# Designing a minibinder for a hemerythrin-like protein

A proline, flanked by a cysteine and a leucine, sits in a loop leading into a helix of our target, a hemerythrin-like metal-binding protein from Planctomycetota. Here we follow an 84-residue minibinder as mutations are tried against this target, each on the best design so far. All structures and outcomes are computed predictions, and none has been checked by experiment.

Target sequence: MVYVWDGSMTTGIPRIDAQHQELLHKLNGLLAAMKARKGQEELANLIGFLGEYAVKHFSDEEAVMERRKCPLALTNKLGHQQFVRKFQNFKKRFETEGPTPSLVLELQKELCDWVIQHIKHVDTKLASVVNQSAP

Starting binder: QLDPSDFFPERTARRAARSVRREARRIARRRGARSDPSLLRAVRRAVLRLVARYPDDHDLHLALGFIFDSLRGNGRALRRFLAQ

Backbone model:
């Protein structure tokens, strides 16, 4: 399954939207590499790059939400902590079991689906504060 | 305006509210919290405790975050929420 960013997922902030597109690109790339049975070292590198990028993106987004006083700032931060926990579990399974079919399903269900849901339900609320004029 | 029922089941919203109110009141009492900032910190701690207790309940986490975010910057709502 390929996870695609579209205009309904916009936060109204071009830099954050570009980061979401890149995060989905990295998730799709890892999923494709696992399905293509790429080697352990290549997959480990992709997993590492994904984790580092996600943490950087989360930090940037949390700062934006705090600065803009977004109404879902804590909700967003809690979601990011959940993702980090899920990602660490995924990485641990990869390191102990290797790239099994069940691990591919975990990537799809626990990480990819989660990211799409989080963007659609939480991150898009930034648009509501970006477009606000002073009352 | 954000409607919690658009993001998670109503029963989850009610459970989140009951649980965080109870935990926040316990924390606030133990710490002698009386001011709006200290009461809000008690709510935040309660949310974090409940998230840790139920780590896989994503709907609950969203509901808890929404409750805290709705109380931030609104001292009247905060005091009303904790007064039950």
């Amino acid at each position: 399954m390929v996870y695609v960013w579209d205009g309904s997922m916009t936060t109204g902030i071009p830099r954050i939207d570009a980061q979401h597109q890149e995060l989905l690109h990295k998730l799709n790339g890892l999923l494709a590499a696992m399905k293509a049975r790429k080697g352990q070292e290549e997959l480990a590198n992709l997993i590492g790059f994904l984790g580092e990028y996600a943490v950087k993106h989360f930090s940037d987004e949390e700062a934006v939400m705090e600065r803009r006083k977004c109404p879902l700032a804590l909700t967003n931060k809690l979601g990011h902590q959940q993702f980090v926990r899920k990602f660490q579990n995924f990485k641990k399974r990869f390191e102990t079991e290797g790239p099994t079919p069940s691990l591919v399903l975990e990537l799809q269900k626990e990480l990819c689906d989660w990211v799409i849901q989080h963007i659609k339900h939480v991150d898009t609320k930034l648009a509501s504060v970006v477009n606000q004029s002073a009352p | 305006q954000l409607d919690p029922s658009d993001f998670f089941p109503e029963r989850t919203a009610r459970r989140a509210a009951r649980s965080v109110r109870r935990e926040a009141r316990r924390i606030a009492r133990r710490r002698g919290a009386r001011s709006d900032p200290s009461l809000l910190r008690a709510v935040r701690r309660a949310v974090l405790r409940l998230v840790a207790r139920y780590p896989d309940d994503h709907d609950l986490h969203l509901a808890l975050g929404f409750i805290f975010d709705s109380l931030r910057g609104n001292g009247r709502a905060l005091r009303r929420f904790l007064a039950q």

Variant 1. D69I replaces an aspartate in the binder's third helix with a branched, hydrophobic isoleucine. The starting design has no reliable position on the target, so we cannot say what the aspartate touches. Versus the starting design, D69I is predicted to bind worse. Its placement is also uncertain, leaving no contacts to explain the loss.

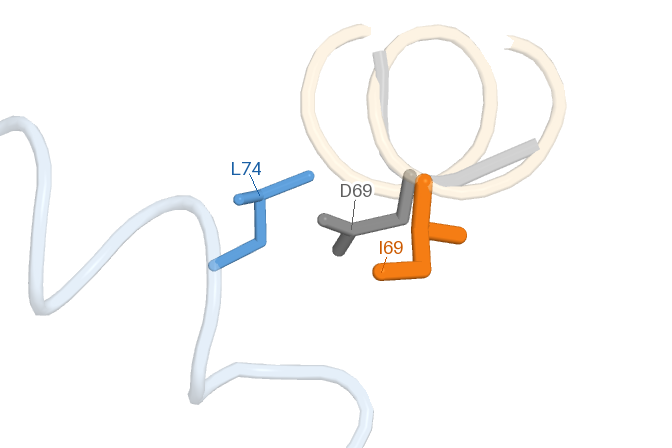
D69I near target L74, with the old binder laid onto the new pose, the old side chain in gray, the new one in orange and the target residue in blue. The close-ups each come from a single predicted structure, whose polar contacts are dashed; the text follows the consensus of the predictions, so the two can differ.

Variant 2. P55A exchanges a rigid proline, with no known partner, for alanine in the loop before the binder's third helix. The change seems to do next to nothing for predicted binding, so the proline stays. Alanine should free up the backbone, but the binder still finds no convincing way to dock.

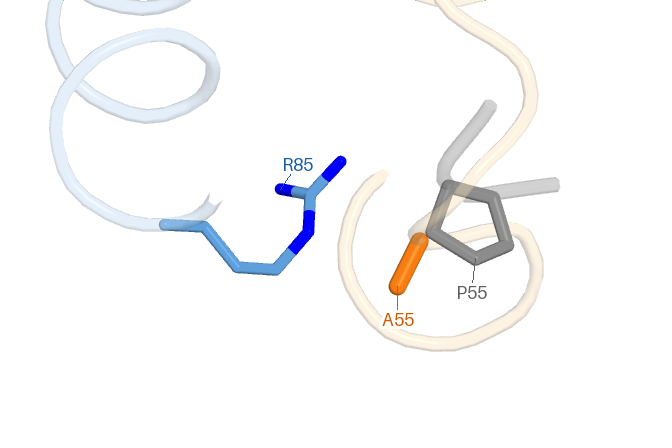
The binder's P55A mutation beside target R85.

Variant 3. G65Q adds a long polar side chain to the binder's third helix, at a glycine whose contacts are unknown. When G65Q is introduced into the starting design, predicted binding declines. The complex remains too uncertain to show why.

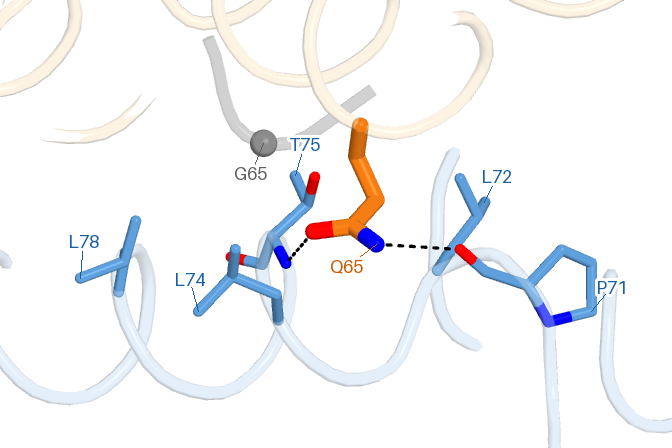
G65Q with target residues P71, L72, L74, T75 and L78.

Variant 4. R44W trades a positively charged arginine in the binder's second helix, again with no assignable contacts, for a bulky tryptophan. This variant is one to drop, as it is expected to bind the target worse. Without a trustworthy pose, we cannot tell whether the lost charge or the added ring is responsible.

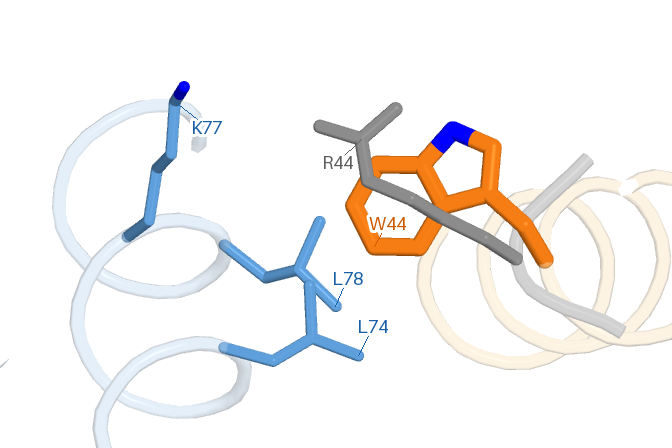
R44W alongside target L74, K77 and L78.

Variant 5. F68V shrinks a phenylalanine in the binder's third helix to valine, removing a ring whose partners are undetermined. The variant should bind less tightly than the best design so far, according to the prediction. Its position on the target is unresolved, so the cause is open.

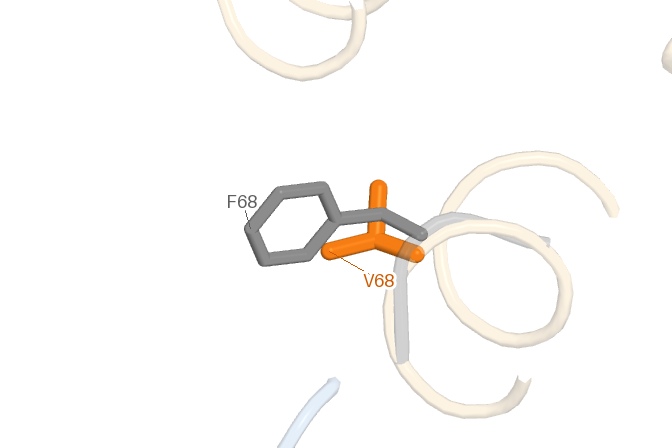
F68V with the old binder laid onto the new pose and no target residue close enough to draw.

Variant 6. F68I replaces the same phenylalanine with isoleucine, one carbon larger than valine. Versus the best design so far, F68I is predicted to bind worse. There is still no dependable interface to inspect. Both replacements lose the ring and branch close to the backbone, which may suit this helix less well.

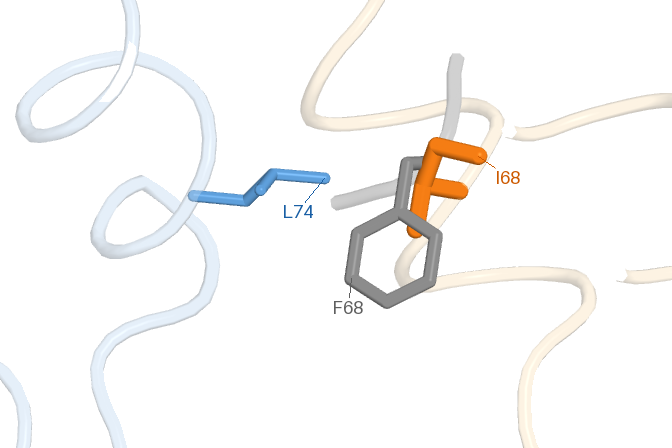
The F68I mutation next to target L74.

Variant 7. H58E puts a negatively charged glutamate early in the binder's third helix, replacing a histidine with no established contacts. The change seems to help predicted binding a great deal, and it is carried forward. The binder now takes a well-defined position. Its E58 rests against target Q82, makes a hydrogen bond to it involving the backbone, and forms a salt bridge with target K86. That charge pairing probably helps settle the binder, despite the like charge of target E110 nearby.

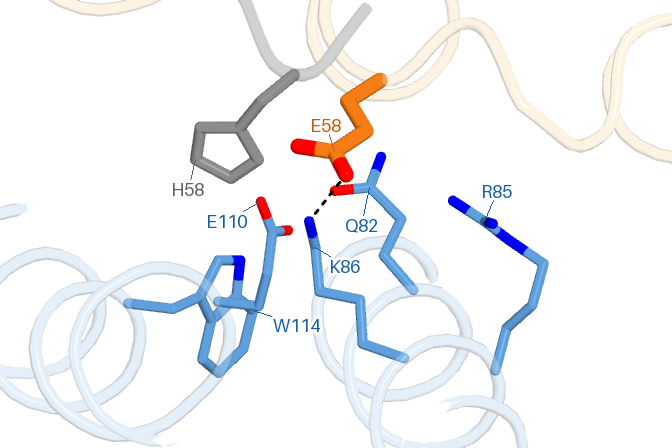
H58E among target residues Q82, R85, K86, E110 and W114.

Variant 8. F66S swaps a phenylalanine in the binder's third helix for a small, polar serine. The phenylalanine lies against target L72 and has a backbone hydrogen bond with target T75. When F66S is introduced into the best design so far, predicted binding declines sharply. The hydrogen bond survives, but the contact with L72 goes, and binder L2 also leaves L72 for target H121. The likely cost is the loss of hydrophobic cover over the target's leucine.

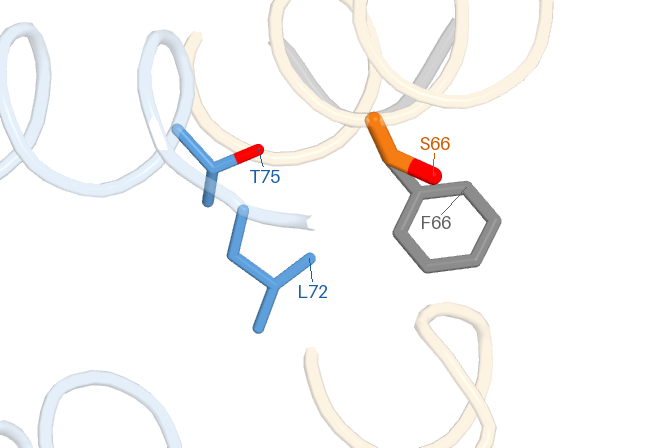
F66S with target L72 and T75.

Variant 9. D69L returns to the aspartate in the binder's third helix, whose contacts are now visible. It nestles against target P71, L72 and L74, and hydrogen bonds to the backbone of L74 and T75 and to the T75 side chain. The D69L variant is a discard, with far worse predicted binding. The binder no longer docks reliably. Leucine has a similar shape, but its side chain cannot accept hydrogen bonds, which suggests that those bonds anchor the complex.

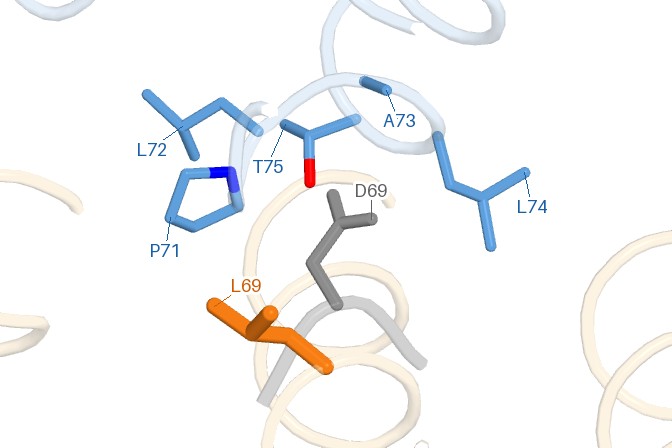
D69L beside target P71, L72, A73, L74 and T75.

Variant 10. V51H places a histidine in the binder's second helix, where valine leans on target L78. The variant is expected to bind much less tightly than the best design so far. Histidine still meets L78 and also reaches target Q81, so the contacts alone do not explain the drop. A larger, more polar ring may simply be a poorer partner for leucine.

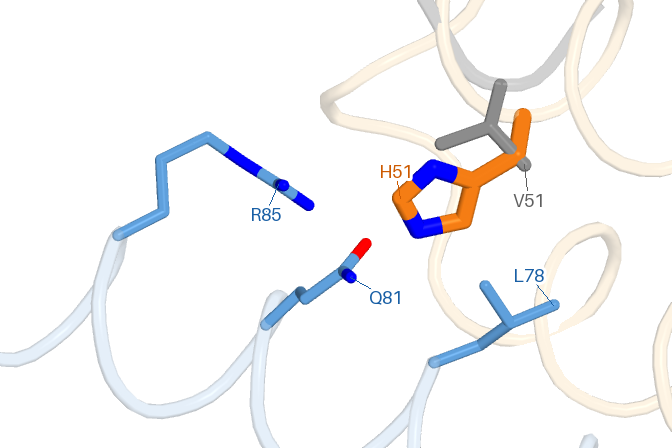
V51H with target residues L78, Q81 and R85.

Variant 11. P55L changes the binder's loop proline, which has a backbone hydrogen bond with target R85, to leucine. Versus the best design so far, P55L is predicted to bind worse. Leucine lies against R85, but the hydrogen bond disappears, as does the salt bridge from neighboring binder D56 to R85. Alanine makes little difference here in the starting design, so the trouble may be leucine's bulk disturbing these polar contacts more than the absence of proline.

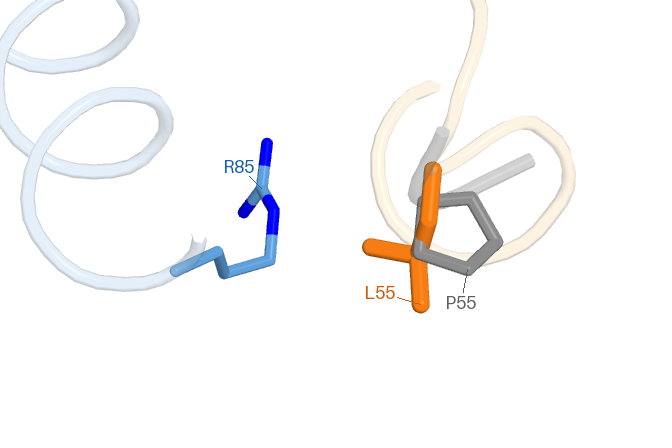
The P55L mutation next to target R85.

Variant 12. F7L replaces a phenylalanine in the binder's N-terminal loop, in contact with target H121, with a smaller leucine. The change seems to help predicted binding, and it joins H58E in the best design so far. Leucine only grazes target H121 and V122, while binder L62 gains a contact with target T75. Perhaps the smaller side chain lets the third helix seat more snugly.

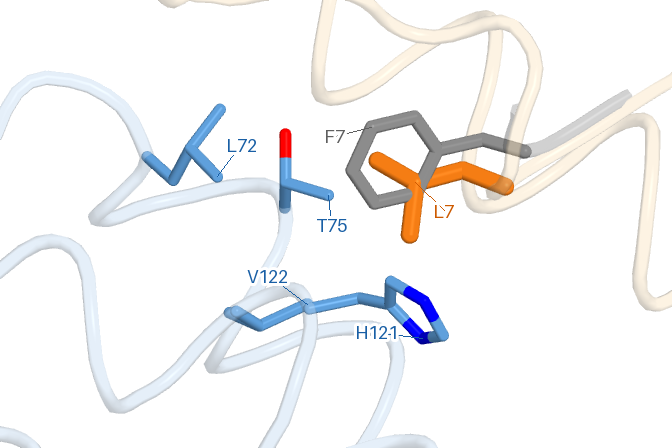
F7L with target L72, T75, H121 and V122.

Variant 13. D69E lengthens the binder's aspartate by one carbon and keeps its charge. The aspartate touches target P71, L72 and L74, and now hydrogen bonds to the backbone of A73, L74 and T75, as well as to the T75 side chain. When D69E is introduced, modelled binding falls steeply. The binder's placement becomes uncertain again. Charge alone appears insufficient, probably because the longer side chain carries the carboxylate past its partners.

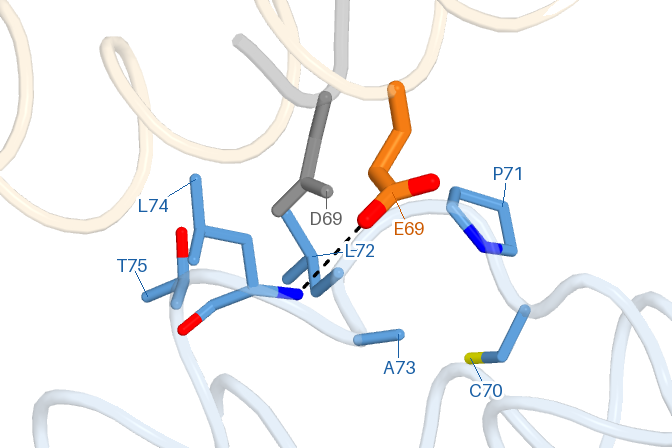
D69E beside the target stretch from C70 through T75.

Variant 14. D56W puts tryptophan in the loop before the binder's third helix, replacing the aspartate that forms a salt bridge with target R85. This variant is dropped, as it is predicted to bind far worse. Tryptophan finds no lasting partner on the target, so the design appears to give up a useful charge pair for nothing. P55L loses the same bridge, which supports that reading.

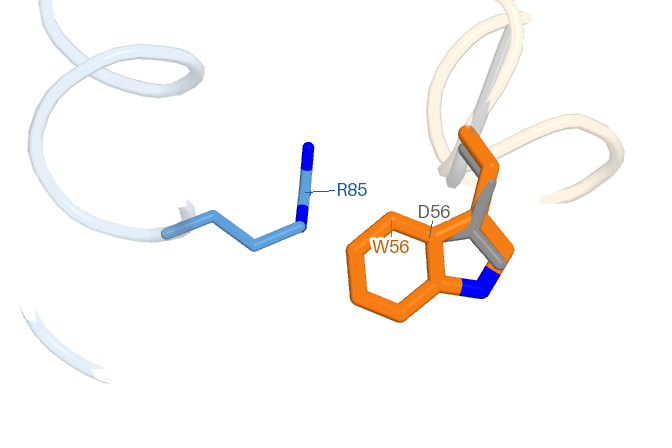
D56W shown with target R85.

Variant 15. E58K reverses the charge of the binder's third-helix glutamate, which contacts target Q82, pairs with target K86 and lies near target E110. The variant is expected to bind far less tightly than the best design so far. The salt bridge and the Q82 contacts vanish, and the new lysine sits close to the positive K86. Attraction has probably turned into repulsion, and no compensating bridge to E110 appears.

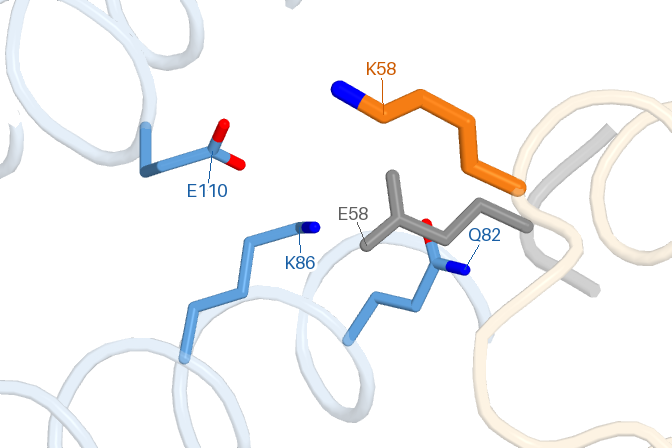
E58K with target residues Q82, K86 and E110.

Variant 16. E58Q keeps the shape of that glutamate but removes the charge that pairs with target K86. Versus the best design so far, E58Q is predicted to bind worse, though the loss is smaller than with lysine. Glutamine still rests on target Q82, without the backbone hydrogen bond, and makes a hydrogen bond to K86 in place of the salt bridge. The order of negative, then neutral, then positive suggests that complementing K86 matters more than avoiding target E110.

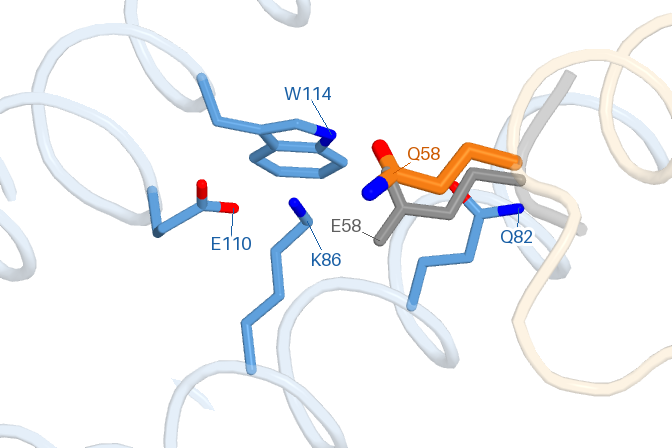
E58Q among target Q82, K86, E110 and W114.

Variant 17. D69A trims the binder's third-helix aspartate to alanine, removing the carboxylate that bonds to target A73, L74 and T75. The change seems to hurt predicted binding badly. No dependable pose remains. Alanine is small and favors helices, so the missing hydrogen bonds are a likelier cause than crowding.

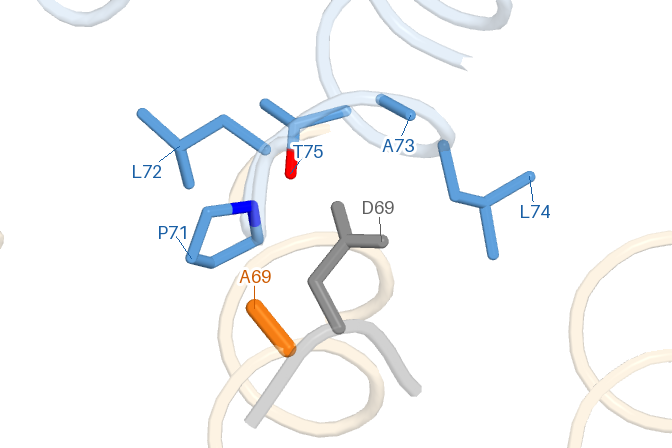
D69A with target P71, L72, A73, L74 and T75.

Variant 18. D69S offers a serine hydroxyl in place of the same carboxylate and its bonds to target A73, L74 and T75. When D69S is introduced into the best design so far, predicted binding declines severely. Once more, the binder cannot be placed with confidence. These target residues begin a helix, where exposed backbone NH groups welcome a negative charge, and a short, neutral hydroxyl probably cannot engage them as aspartate does.

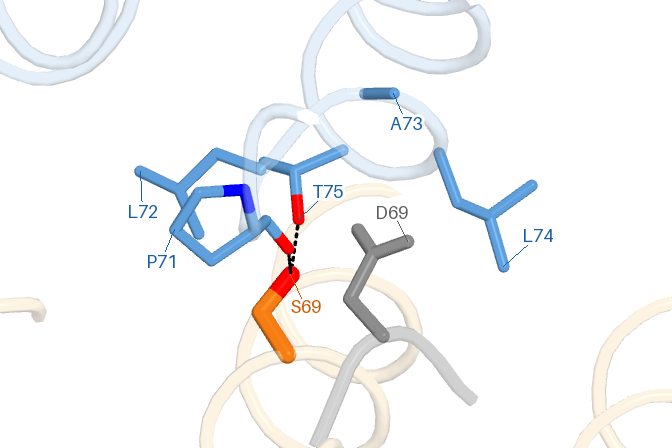
D69S beside the target stretch from P71 through T75.

Variant 19. I67T replaces an isoleucine in the binder's third helix, which has no consistent contact with the target, with a smaller, more polar threonine. The I67T variant is a keeper, predicted to bind better. Threonine makes no lasting contact either, but binder D6 gains a hydrogen bond to target H121. The benefit is presumably indirect, perhaps through a shift in the binder's N-terminal loop.

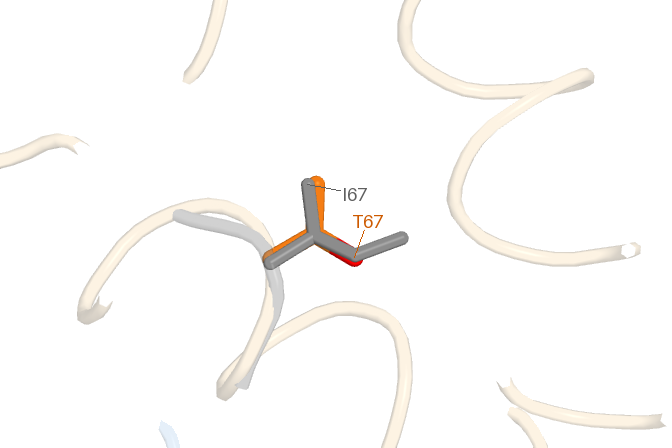
I67T, with no target residue near enough to draw.

The best design overall carries H58E, F7L and I67T. It has a confidently modelled interface and is predicted to bind far better than the starting design.

Final binder: QLDPSDLFPERTARRAARSVRREARRIARRRGARSDPSLLRAVRRAVLRLVARYPDDEDLHLALGFTFDSLRGNGRALRRFLAQ

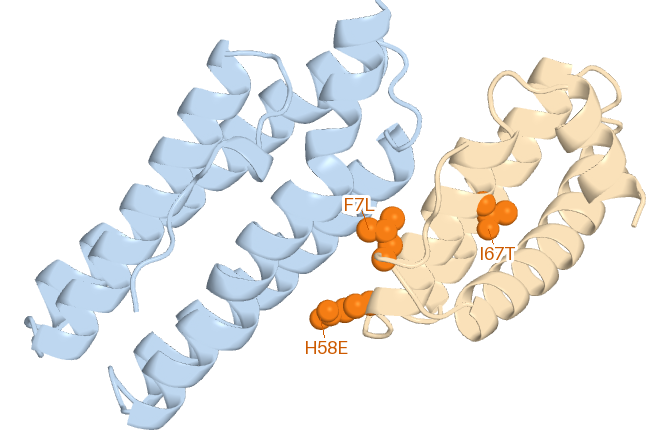
The whole final complex, with the target in pale blue, the binder in pale orange and the side chains that differ from the start as orange spheres.

So what does this target want from a binder? The predictions favor two acidic anchors on the binder's third helix. Glutamate at 58 pairs with target K86 and rests on Q82. Aspartate at 69 caps the start of the target helix at A73, L74 and T75, and the longer, shorter and hydrophobic replacements tried all fare worse. In the preceding binder loop, the predictions also favor aspartate at 56, although its salt bridge with target R85 is not among the final design's contacts.

Around these anchors, the favored side chains are hydrophobic: a phenylalanine at binder 66 against target L72, another at 68 against target L74, and a compact valine at 51 against target L78. Leucine is preferred to phenylalanine at binder 7, near target H121, and threonine to isoleucine at 67, which lacks a direct contact. Binder G65, whose backbone bonds to target T75 in the final complex, is favored over glutamine.

The predictions argue against a neutral or positive residue at binder 58, polar replacements at 51 and 66, and smaller branched side chains at 68. They also discourage added bulk in the form of leucine at 55 or tryptophan at 44 or 56. Most consistently, they warn against giving up the aspartate at 69.